# Shaping a minibinder for a BFN domain-containing protein

The target is a BFN domain-containing protein from Thermodesulfobacteriales, possibly just one domain of it. Its site is mostly helical, running from an arginine-rich stretch across a hydrophobic patch to a loop.

Target sequence: MSVLSTRVLRDRGVLEVEDRGGNLALVWRGVDPLGRTDEPREFVIPAGFLDHLAGMLMDPTATDAAGRATLNEPELPFVVAVKWEGEHRIFEVRERGENSRPYFRVRLSPLEARRIARLCERCALAAHFVAVLSKIPEGGKR

The binder has 63 residues, with two helices joined by a loop.

Starting design: MSELKKALKYIRKEIKEIKKLLYFLIRKGSNDKNTIYIIEELIEILFKLFKVEEKLDEKIEKQ

The two are predicted to dock like this:
């Protein structure tokens, strides 16, 4: 039971969110809005971006006036976006570029958004702790 | 069922405070054994609080 994960079930598919070696994997299994693929799509977000993503999901002050926040880093081949609509979050991963299309878009309940955000924070803290350990002076062999 | 919501509010406040302390200790960069032990223990406490938060969230949602 060492793999941390959560699932979001929807009529058009399943979003699985899991710890993948300290990074976060978003795995979408379903039919995209255009009905073009049944193959799962995976989007891996490095641990260094996960505090930012958790804030997008949990902190309404991290959004602009329209209730939107993005993770738009050039190192990533995709963009993650969150739009707050009341207590719900429209969570999407899309192609880079202007007027880009979503690979998937799901409407998260407050509970679902919190579960994903807490998993982000667990992964980020685990990575931070590993970094702290790597600064311990070498003792003995090795 | 305002009691469950009150409990959830307290749990979230504690989560926020422990996160603040954790990130302070991590950013301070000390690598002495006592600081590392404290960081590890605080992480374990925080993950337990995440579990409690989740249980409260689920119970409130079922109402």

All structures and effects on binding are computed, and none has been tested experimentally. Each candidate is made from the best design so far and compared with it. Substitutions are always in the binder.

## The hydrophobic patch and its edge

Binder I43, in the second helix, rests against target F129. Should I43L go into the next round?

Result: Yes; it is predicted to boost binding, and it is carried forward. L43 keeps F129 and adds target L125, while binder I36 trades target I136 for L133. Leucine branches farther from the backbone, which probably helps it span the patch.

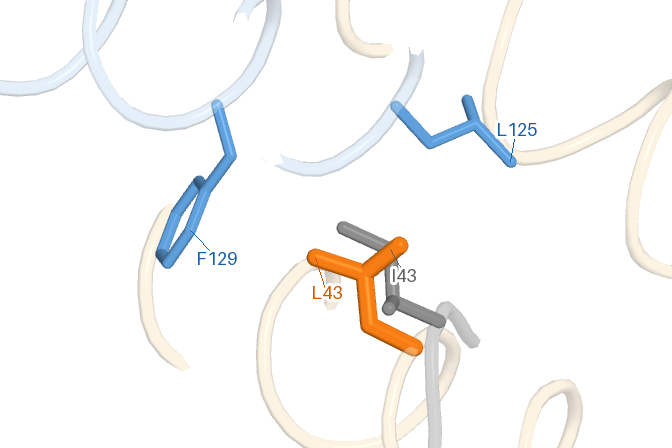
I43L beside target L125 and F129, with the old side chain gray, the new one orange and target residues blue. Throughout, dashed lines are the polar contacts of just the one model drawn; the text goes by what most predictions agree on, which may be fewer bonds.

Binder N31, in the loop, lies against target K135. Is the N31P version a better binder?

Result: No, they are predicted to be on par, so N31 stays. Proline keeps K135 and adds target V132, and binder I36 regains I136, but these contacts bring no evident benefit.

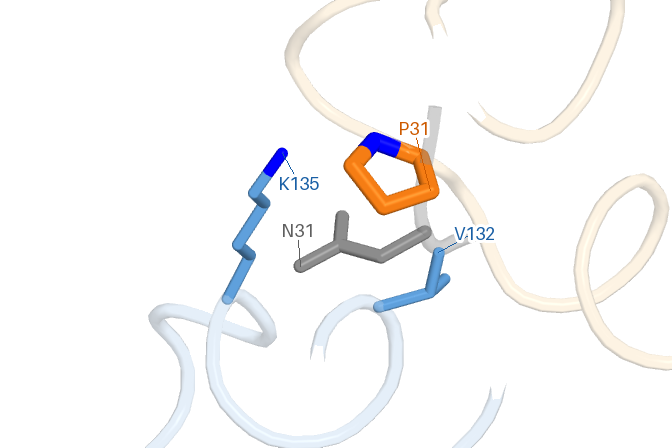
N31P with target V132 and K135.

## The middle of the site

Binder Y23, in the first helix, hydrogen-bonds to target D51 and nestles against L125 and H128. Binder E53, in the second, forms salt bridges with target R114 and R118. Does Y23S with E53F favor or disfavor binding?

Result: The pair strongly disfavors predicted binding and is dropped. The binder can no longer be placed reliably. Losing the tyrosine ring and losing the negative charge could each explain this.

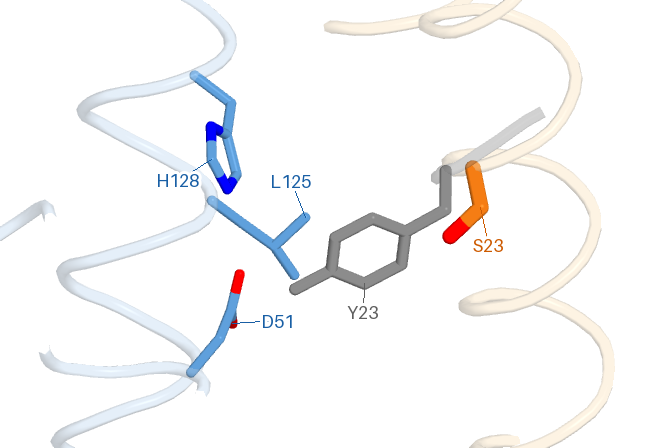
Y23S laid onto the earlier design's pose, with target D51, L125 and H128.

Along with Y23 and its hold on target D51, L125 and H128, consider binder D57, which touches target L111 and pairs with R114. Should Y23H with D57G go forward?

Result: No; the pair is predicted to undermine binding. H23 only grazes D51 and L125, without the hydrogen bond, and G57 loses the salt bridge and most contact with L111. Histidine may be too short and glycine may loosen the helix, but their effects cannot be separated.

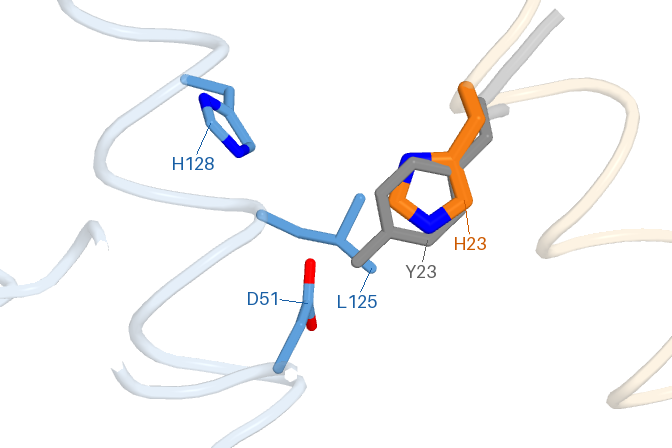
Y23H with target D51, L125 and H128.

Binder F47, in the second helix, leans on target R122. Does F47H make a better binder?

Result: No, it is predicted to be a far poorer binder and is discarded. H47 contacts target L4 instead. Binder Y23 loses its packing against D51 and H128, and binder F50 loses E121. The smaller, more polar ring seems to unsettle the wider interface.

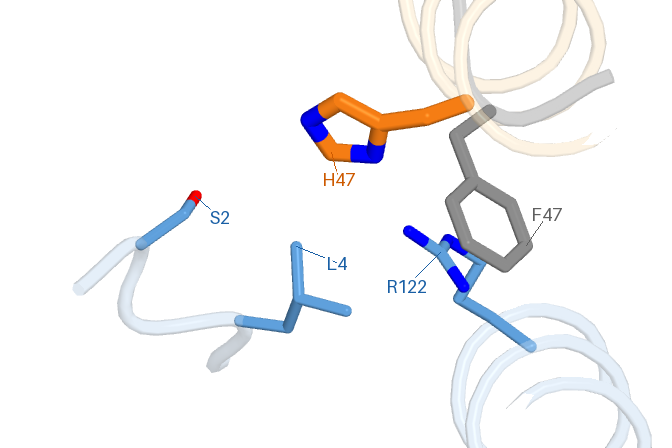
F47H with target S2, L4 and R122.

Binder I26, in the first helix, touches target H128 and V132. Does I26V help or hinder binding?

Result: It is predicted to do neither, and I26 remains. The shorter valine keeps H128 but loses V132, suggesting that this last contact is dispensable.

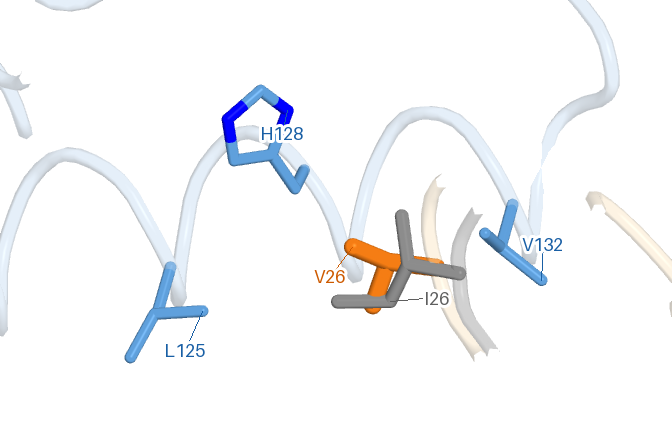
I26V with target L125, H128 and V132.

## The arginine-rich stretch

Binder F50, in the second helix, lies across target R118 and E121. Should F50Y join the next round?

Result: It is optional; predicted binding seems unaffected, and F50 stays. Tyrosine keeps both contacts, adds target R122 and hydrogen-bonds to E121. That bond may merely replace bonds to water.

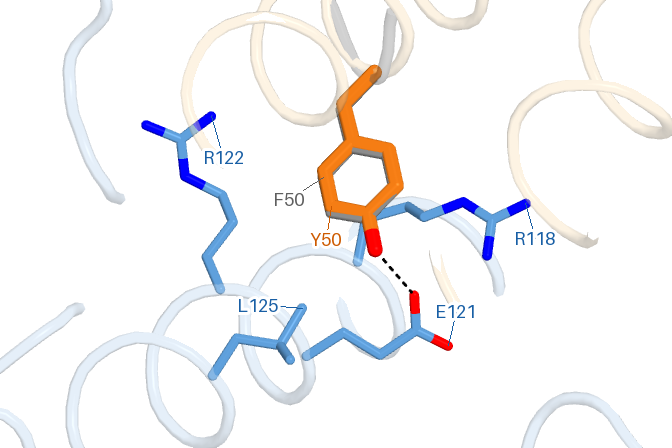
F50Y with target R118, E121, R122 and L125.

At the same spot against target R118 and E121, does F50Q give a better binder?

Result: No, it is predicted to be much poorer and is dropped. No dependable bound arrangement emerges. Since tyrosine is tolerated, the position probably needs a broad ring against the long stems of these charged side chains, which glutamine cannot supply.

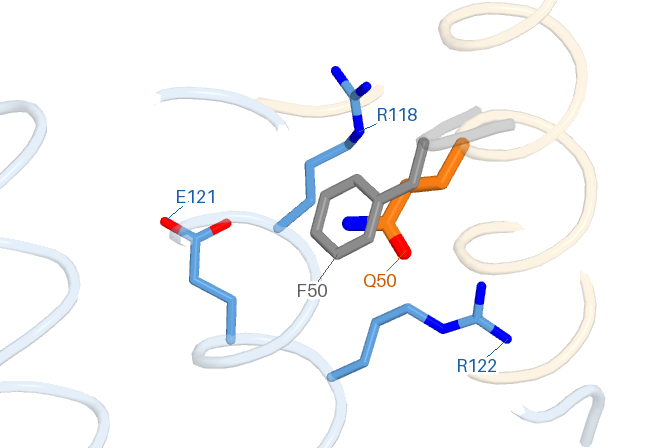
F50Q with target R118, E121 and R122.

Binder F47 contacts target R122, and binder E58, farther along the helix, forms a salt bridge with target R115. How does F47Y with E58Y affect binding?

Result: The pair disfavors predicted binding and is set aside. Y47 retains R122, but Y58 only brushes target L111 and R115, and binder F50 loses E121. The missing salt bridge is a plausible cause, though the added hydroxyl at position 47 may also matter.

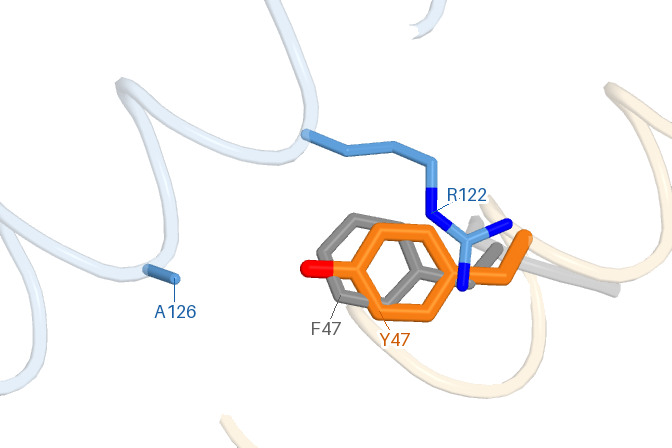
F47Y with target R122 and A126.

## The binder's loop and flanking helices

Binder I36, early in the second helix, touches target F129 and L133, while binder L43 covers L125 and F129. Should I36V with L43H go forward?

Result: No; the pair is predicted to undermine binding severely. V36 keeps only F129, and H43 leaves F129, making faint contact with target R122, L125 and A126. Polar histidine probably suits this greasy patch poorly, although neither substitution is tested alone.

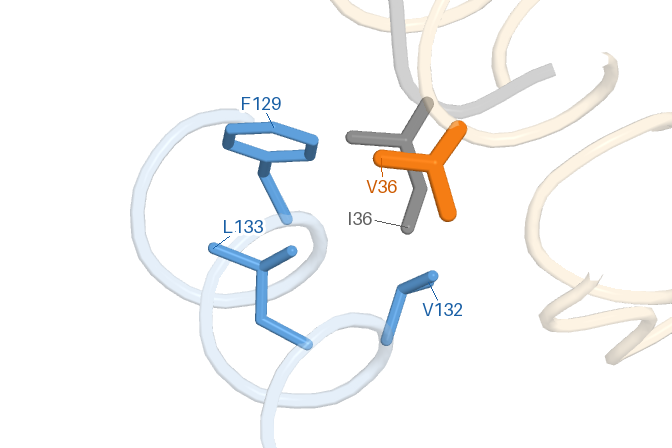
I36V with target F129, V132 and L133.

Binder N31 lies against target K135, and binder I36 against F129 and L133. Does N31Q with I36A make a better binder?

Result: Yes, it is predicted to be the better binder, and both substitutions join L43 in the best design so far. Q31 keeps K135, A36 lightly touches target F129, L133 and I136, and binder I39 gains V132. Alanine favors helices and may let its neighbors settle closer, but neither substitution can be credited alone.

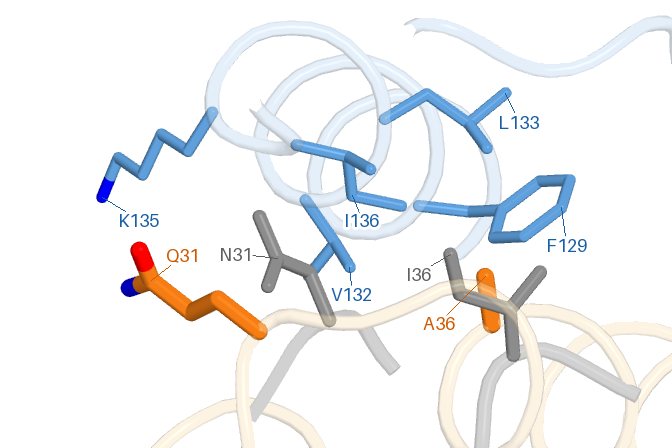
N31Q and I36A with target F129, V132, L133, K135 and I136.

Binder I18, in the first helix, has no lasting target contact, while binder Q31 touches target K135. Does I18T with Q31P favor or disfavor binding?

Result: The pair is predicted to do neither and is not kept. T18 likewise makes no lasting contact and P31 retains K135, so the interface changes little.

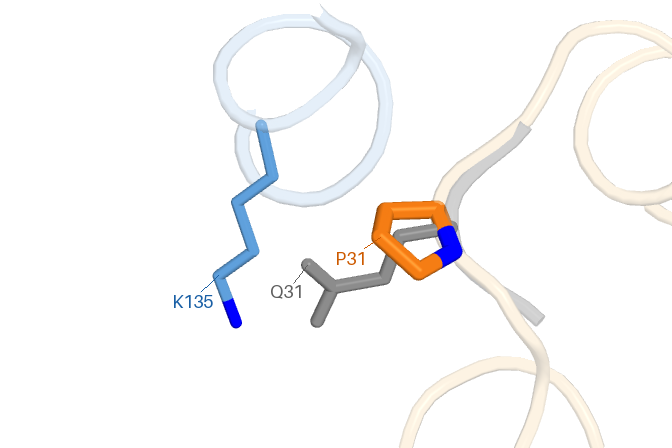
Q31P with target K135.

Binder Q31 meets target K135, and binder E40, in the second helix, rests on target F129. Should Q31P with E40Q enter the next round?

Result: It is optional; predicted binding seems unchanged, and the pair is left out. P31 touches target V132, K135 and I136, and Q40 keeps F129. That contact probably depends on side-chain shape more than charge.

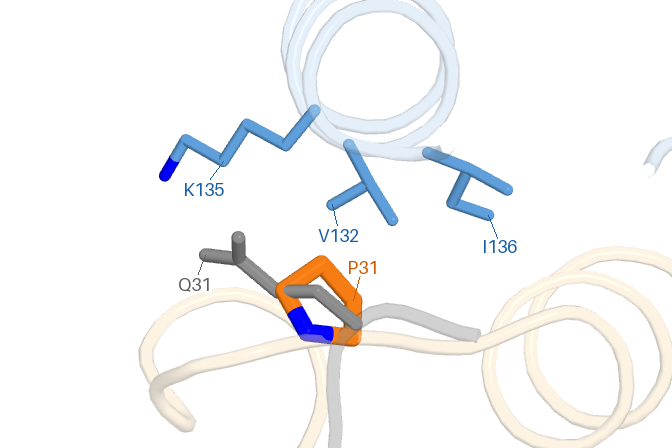
Q31P with target V132, K135 and I136.

Binder K33, near the start of the second helix, touches G140 in the target's loop. Is the K33R version a better binder?

Result: No, the two are predicted to be on par, so K33 stays. Arginine gives up G140 and skims target I136, suggesting that this edge contributes little.

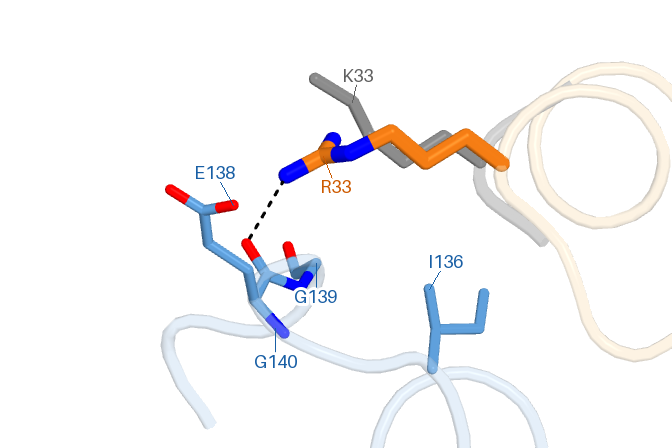
K33R with target I136, E138, G139 and G140.

With binder Q31 against target K135 and binder K33 against G140, what does combining Q31P and K33R do to binding?

Result: It is predicted neither to help nor to hurt, and is not adopted. P31 touches target V132, K135 and I136, while R33 sits near the similarly charged target R142. Extra packing and repulsion may cancel, or both may be minor.

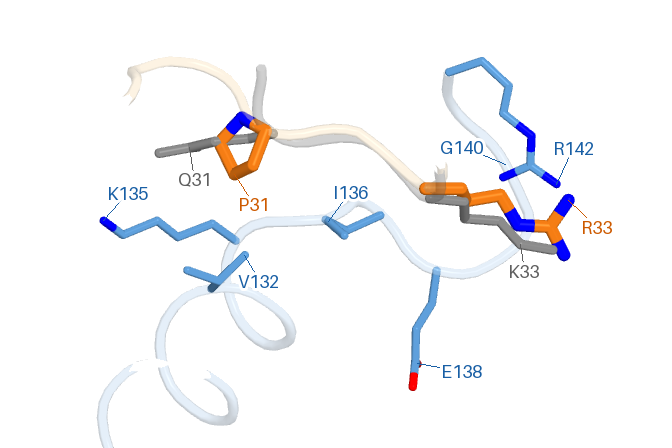
Q31P and K33R with target V132, K135, I136, E138, G140 and R142.

Binder K55, in the second helix, has no persistent target contact. Should K55T go forward?

Result: It is optional; binding is predicted to be about the same, and K55 remains. Threonine also makes no persistent contact, which probably explains the indifference.

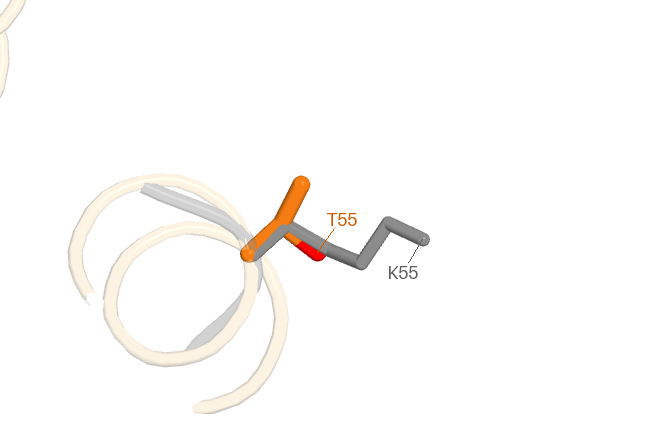
K55T, with no target residue close enough to be drawn.

## What this target wants

The best design overall carries N31Q, I36A and I43L. It is predicted to bind better than the start, and its interface is modeled with confidence.

Final design: MSELKKALKYIRKEIKEIKKLLYFLIRKGSQDKNTAYIIEELLEILFKLFKVEEKLDEKIEKQ

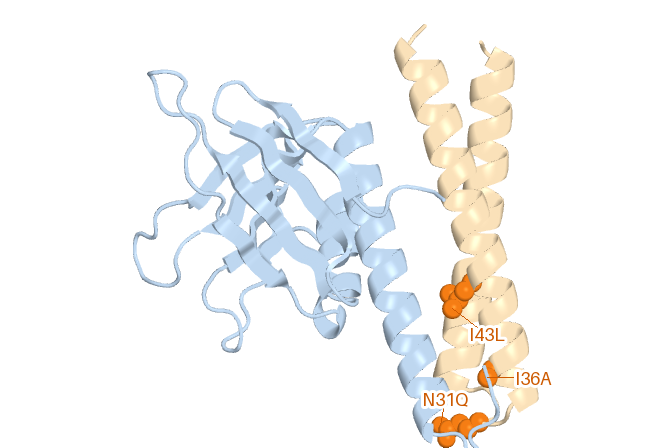
The final complex, with the target pale blue, the binder pale orange and side chains that differ from the start as orange spheres.

The predictions favor hydrophobic cover for target L125, F129 and V132, supplied by binder L22, I26, I39 and especially leucine at 43. They favor phenylalanine at binder 47 against target R122, and phenylalanine or tyrosine at 50 against R118 and E121. Glutamine at 31 with alanine at 36 is favored as a pair, while positions 18, 33, 40 and 55 tolerate the changes tried.

They also favor keeping binder Y23 against target D51, and the acidic binder residues E53, E54, D57 and E58 facing target R114, R115 and R118, although the evidence comes from paired substitutions and E54 is never varied. Avoid histidine at 47 and glutamine at 50, and be wary of histidine at 43. Extra contacts alone do not ensure better predicted binding.